The binder covered a mostly helical surface of a bacterial DUF309 domain-containing protein, where acidic side chains lay beside a patch of tryptophan, leucine and isoleucine, with a short loop at one edge. All structures here were computed, and every statement about binding rests on a prediction for the interface rather than a measurement.

Target sequence: MEMSKKASRISILWEGVEPRGRDVRLAAYFHHFNRGDYYEAHDVLESLWLEEGRGAKGAAFYQGLIQLAGAYVHLRKHYENPAHPVHQQRLPPAYRLLGLAEVNLAGYGVIWEGVKIQDIVGLAQGTRSALTKDNFTRNPWSPNLGPKLSLPLQPN

Starting nanobody: ELQLVESGGGLVQAGGSLTVSCAASGRTSSDIRMGWSRQAPGKERELVAVITDETDAYYADTVKGRFTISRDNAKNTLYLQMNSLKPEDTAMYYCAAYNKFTLDEDYWGQGTQVTVSG

A model of the two together, with the target as the first chain:
């Protein structure tokens, strides 16, 4: 959490991360997401999204991944303190963000720049189904059930 | 409800400098990112600069090195320092905001006119 408040230190979020044949911030997104560090995943990819601009071909792809990480921020915050008045309300916003992520990713086919879009959409759909199964009374996320997404090495 | 009011626009000579300000009031949240957009006559609105709550700043290529965005949290005020102004910087400058999670915004002020004469 300390790293997210240091403006001159945003590059810390990708220190030591292997680029895997693409912008290191995309690789860092998967690194942080797979560790359950969803704020860090969100912030590192937002940096890339802002620098690329909203007219870039990959803008909606980055938006979808940013929204996915944001959904899991809500789920994790709920898990960590479910009785807190603010955090009790986090399951419906997570559901909404997952839906937005699906919409933004829908235009990128099955694979985009080596990322398996279908796996991400499937994750979002599965999590949304779990959230509605018990009418937003049960959080499907826990540290033991943190999702993992693959980022295959992409040739230069 | 978030309200944004710009000020500080005016007429300035090419090569000159100007600072525009945006006073934010009403409902605010750590989830909101703030920035500046501009629209010249006959052109599409373009994002000029964004500042995040980590105080990182991002700039359009057309203004990098010349413009600086900053924020005074005590005053709830956002600034854009514009140096080495060119006639093509002439535009209505809007303070803008977006929710960092949904990436939907858009809170916009009324704008402040900046006119750069050669």

Residues are numbered sequentially along each chain. In the starting model, the binder's R33 in CDR1 formed salt bridges with target D43 and E46. From CDR2, V50 lay against target L50, D56 against I10, and Y58 across S47, L50 and E51. In CDR3, Y98 hydrogen-bonded to target E46, while K100 through L103 ran along the helices.

The first step combined E54F in CDR2 with T102D in CDR3, and the variant ranked worse than the start. E54 had made no lasting contact, whereas T102 had rested on target L100 and bonded to Q67 through its backbone. The variant could not be placed reliably. A carboxylate beside a leucine may have been unfavorable, but the two mutations were not separated.

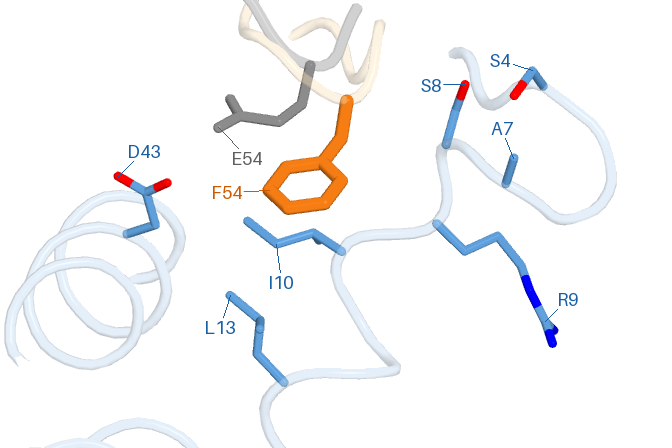
E54F is shown with target S8, R9, I10 and D43, with the old side chain gray, the new one orange and the target's residues blue. In every panel, a dashed line is a polar contact in that particular model; only those that persist from model to model count as bonds in the text.

K100S, in CDR3, was expected to reduce affinity, so the start remained the best design so far. The lysine had lain against target H42 and made a backbone hydrogen bond to it. No trustworthy pose emerged with serine, which was perhaps too short to replace that packing.

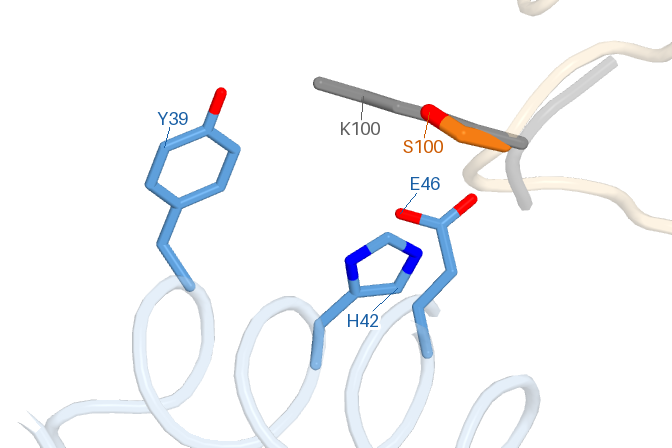
K100S is shown with target Y39, H42 and E46.

D53S, in CDR2, ranked far better and was carried forward. Neither residue touched the target steadily, but the pose shifted. Binder L47 and Y98 came against target L50, and the L103 backbone bonded to target R54, while binder V50 left L50, D56 left I10, and Y58 lost a hydrogen bond to S47. Removing a negative charge may have eased the approach to an acidic surface, though no direct contact showed this.

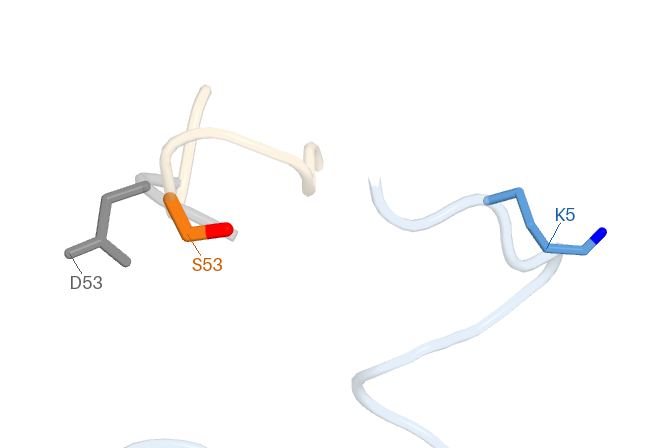
D53S is shown with target K5.

With D56Y, also in CDR2, the predicted affinity was about the same, and the mutation was not kept. The aspartate had leaned on target R9, and the tyrosine spread over S8, R9 and I10. Binder V50 regained target L50, but F101 lost H42. Covering more of the loop brought no net benefit.

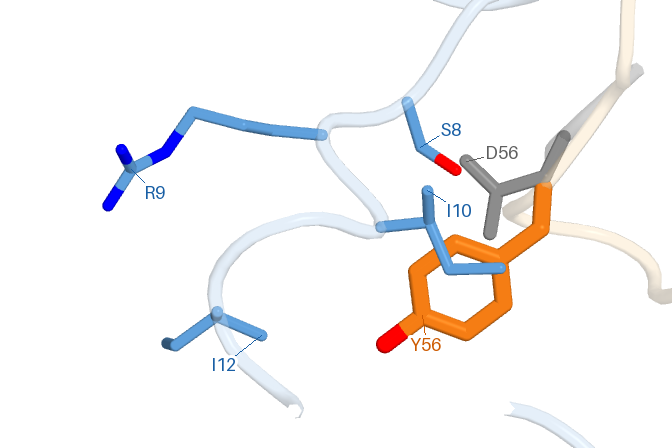
D56Y is shown with target S8, R9, I10 and I12.

Pairing Y58T in CDR2 with L103D in CDR3 gave what was expected to be a far weaker binder. Y58 had covered target L50 and E51, and L103 had sat among W49, Q63 and I66. The variant had no dependable pose. Putting a charge into that largely nonpolar site was probably costly, although the loss of the tyrosine ring may also have mattered.

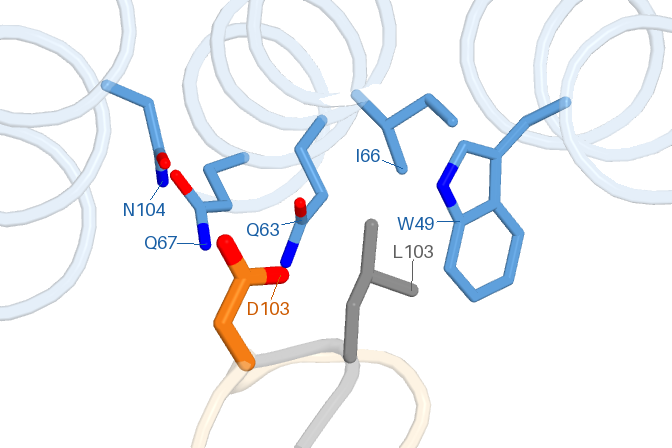
L103D is shown with target W49, Q63, I66 and Q67, with the variant laid onto the earlier design's pose.

The CDR2 mutation T52L was expected to enhance affinity and joined D53S in the best design so far. Threonine had only grazed target L50, and leucine grazed both E46 and L50. Target R54 changed partners, leaving binder E105 and the L103 backbone for a salt bridge with D106. A more hydrophobic side chain plausibly suited the neighborhood of L50, but such light contacts made this a tentative explanation.

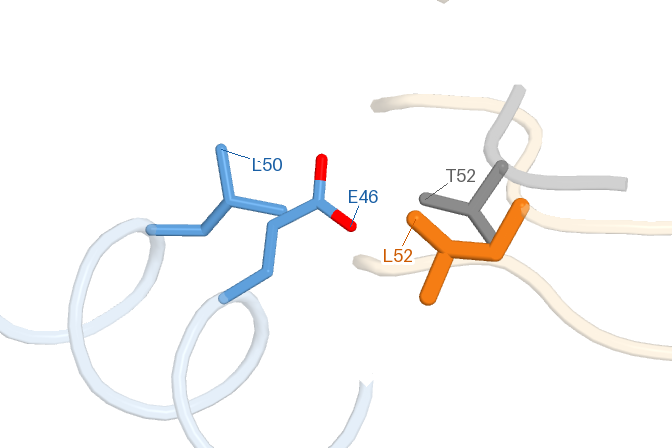
T52L is shown with target E46 and L50.

The next step made T28I in CDR1 and E105F in CDR3; it ranked better, and both were kept. Position 28 had no steady contact before or after. E105 had also been free, but phenylalanine settled against target W49 and R54, both good neighbors for an aromatic ring. Binder R33 added packing against target E46 and T102 a backbone bond to Q63, while D106 lost its salt bridge and F101 its contact with H42. E105F looked the likelier contributor, but it was not tested alone.

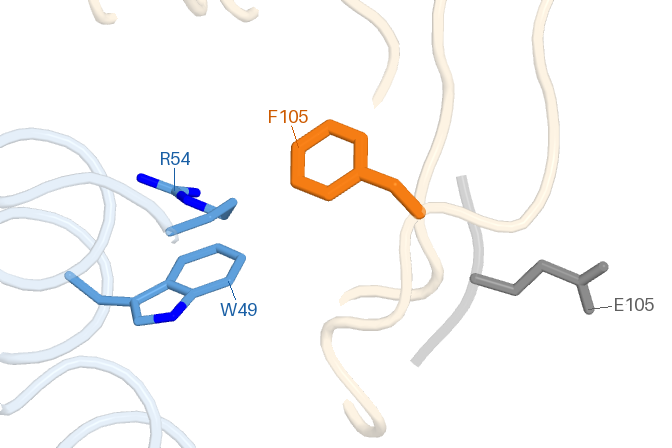
E105F is shown with target W49 and R54.

T102S and L103P, adjacent in CDR3, were together expected to reduce affinity greatly. T102 had made backbone bonds to target Q63 and Q67 and touched L100, whereas serine held nothing steadily. Position 103 moved from target W49, Q63 and I66 to R96 and L97 as the whole pose shifted, and binder Y98 came off W49. Proline lacks an amide hydrogen and restricts the backbone, so it may have disrupted the loop's fit.

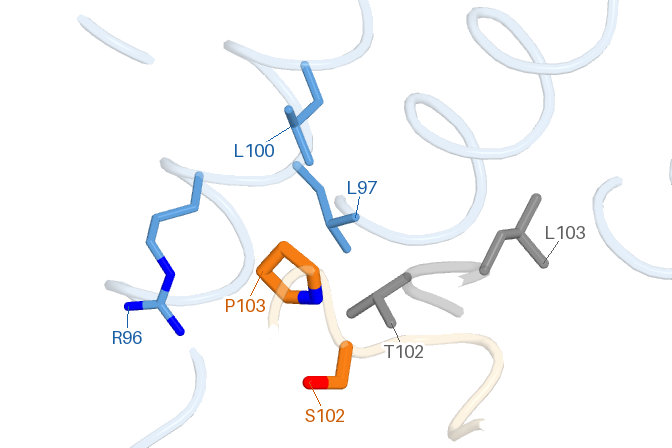
L103P and T102S are shown with target R96, L97 and L100, with the old binder laid onto the new pose.

When T102S was paired with T55D in CDR2, the design ranked worse. Serine kept the backbone bonds to target Q63 and Q67, which pointed to proline as the cause of the preceding rearrangement, but it lacked threonine's methyl group and lost L100. Position 55 gave up a faint contact with target R9, and binder D56 lost its bond to the R9 backbone. Either mutation could have been responsible.

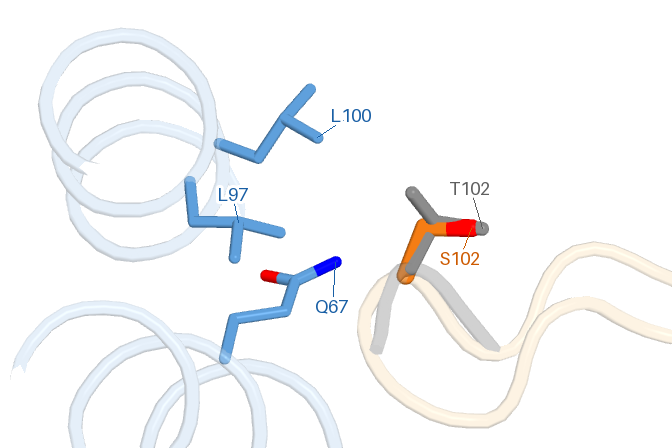
T102S is shown with target Q67, L97 and L100.

S30D in CDR1 with D104I in CDR3 was expected to give a stronger binder, and this became the best design so far. Position 30 made no steady contact, and position 104 only brushed target Q63 with either side chain. Binder Y98 actually lost target L50, and F105 lost W49 and R54. The contacts did not explain the gain.

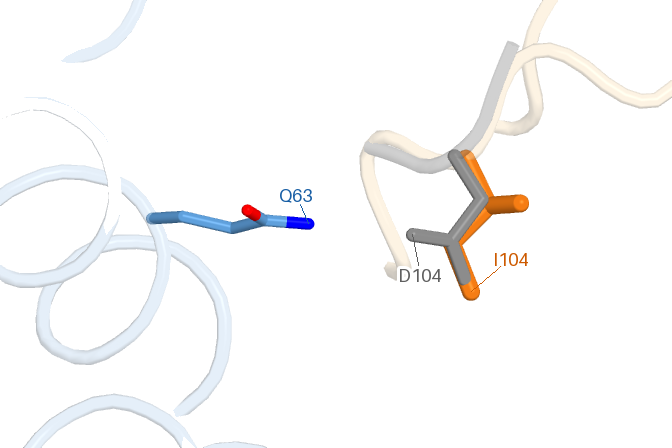
D104I is shown with target Q63.

In CDR2, D56S with Y58W ranked worse. D56 had hydrogen-bonded to target S8 and the R9 backbone while lying against S8 and I10, but serine only skimmed K6 and R9. Y58 had bonded to the backbone of target L50 and covered L50 and E51. Tryptophan touched K6 and L50 without that bond. Binder F105 regained target W49, while L52 lost its hold on L50. The missing hydrogen bonds offered a plausible reason.

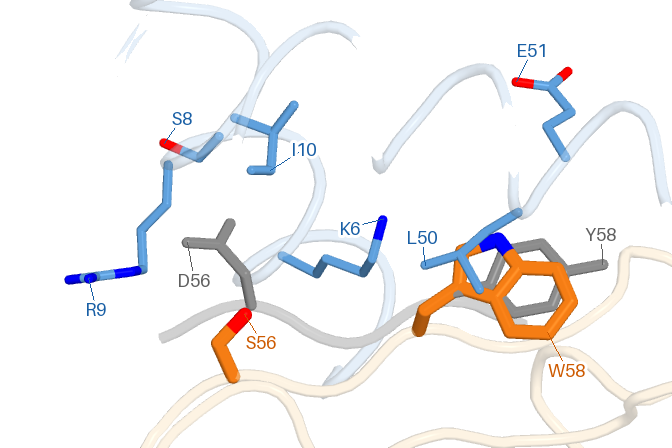
D56S and Y58W are shown with target K6, S8, R9, I10, L50 and E51.

At the same positions, D56W and Y58L were expected to reduce affinity sharply. Tryptophan kept only target I10, and leucine met S47 and L50 but not E51. Both therefore still touched the target, and binder F105 returned to R54, yet the hydrogen bonds of D56 and Y58 were gone. Hydrophobic contact apparently did not compensate.

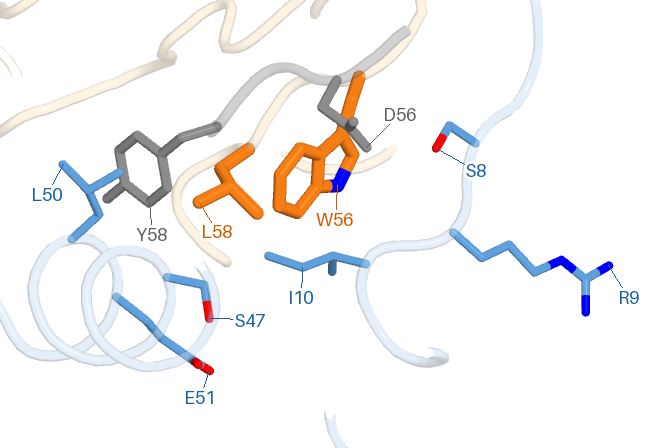
D56W and Y58L are shown with target S8, R9, I10, S47, L50 and E51.

The CDR3 pair Y98T and K100R ranked far worse. Y98 had bonded to target E46 and rested on W49, and threonine reached neither. Arginine kept lysine's contacts with target H42, replaced its hydrogen bond to Y39 with packing, and added a salt bridge to D43. Nearby CDR3 residues also gained contacts, although binder Y58 lost E51. Losing the tyrosine seemed the likelier cause, but neither mutation was isolated.

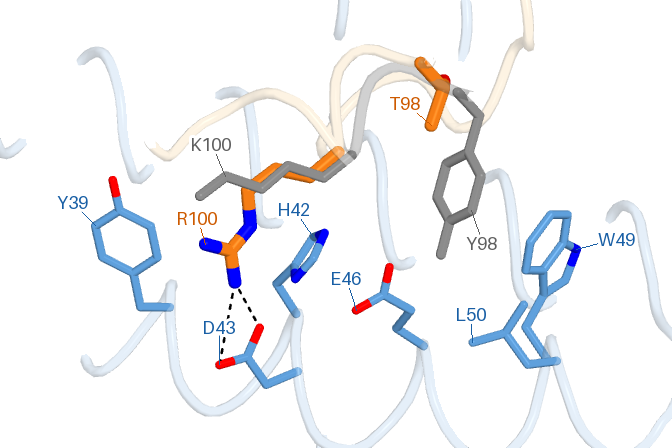
K100R and Y98T are shown with target Y39, H42, D43, E46 and W49.

A variant carrying Y58V in CDR2 and K100S in CDR3 was expected to be a weaker binder. Valine touched target S47, L50 and E51 but had no hydroxyl to bond to the L50 backbone. Serine retained the backbone bond to target H42 while losing the packing there and the bond to Y39. New contacts from binder V50, T55 and Y98 did not make up the difference, consistent with the earlier result for K100S alone.

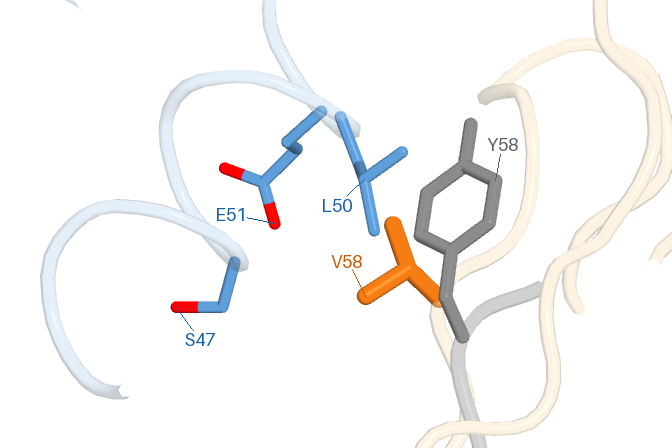
Y58V is shown with target S47, L50 and E51.

D56P, alone in CDR2, ranked worse. Proline touched target K6 in place of aspartate's contacts with S8, R9 and I10. Binder L52 also came off target L50, and Y58 lost its bond to that residue's backbone, suggesting that proline disturbed its neighbors as well as removing the carboxylate.

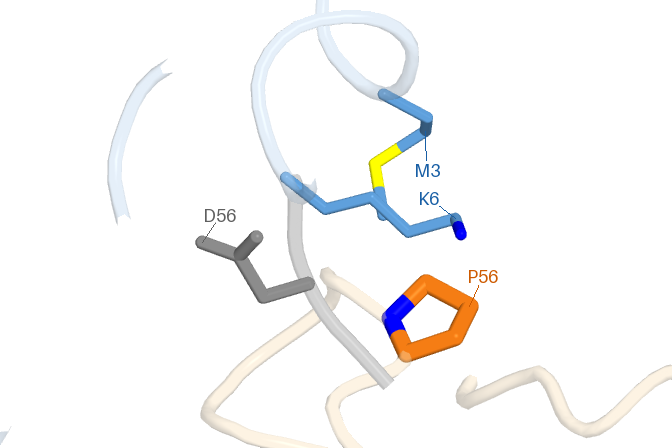
D56P is shown with target M3 and K6, with the old binder laid onto the new pose.

The best design overall thus carried T28I, S30D, T52L, D53S, D104I and E105F. It ranked far better than the start, and its interface was predicted with confidence.

Final nanobody: ELQLVESGGGLVQAGGSLTVSCAASGRISDDIRMGWSRQAPGKERELVAVILSETDAYYADTVKGRFTISRDNAKNTLYLQMNSLKPEDTAMYYCAAYNKFTLIFDYWGQGTQVTVSG

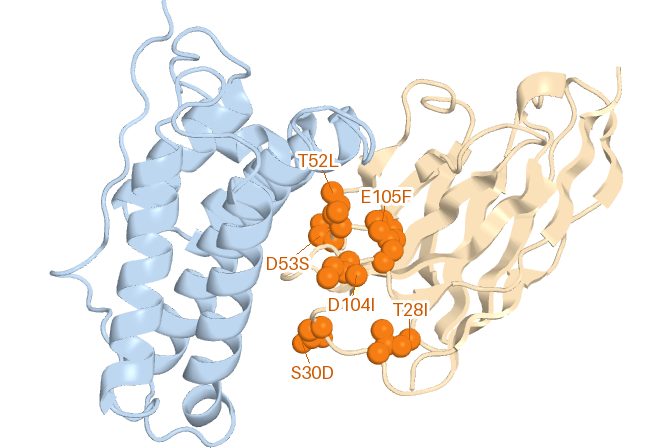
The final complex is shown with the target pale blue, the binder pale orange and the side chains that differ from the start as orange spheres.

Against this target, the predictions favored a CDR3 fitted closely to the helices. That meant tyrosine at 98 for target E46 and W49, and a long, basic side chain at 100 for Y39 and H42. It also meant threonine at 102, against target L100 with its backbone bonded to Q63 and Q67, and leucine at 103 among W49, Q63 and I66. Binder R33 paired with target D43 and E46, and F101 lay on G70, V73, H74 and L97, though neither was varied.

In CDR2, the predictions favored leucine at 52 beside target L50, serine over aspartate at 53, and tyrosine at 58, which combined packing with a hydrogen bond. Aspartate at 56 suited the target's loop, although tyrosine did about as well in an earlier design. The mutations at 28, 30, 104 and 105 were favored only as pairs and lay outside the main final contacts. The changes to avoid were proline at 56 and serine at 100 and, on the evidence of paired mutations, negative charge at 102 or 103, proline at 103, and replacement of either tyrosine at 58 or 98.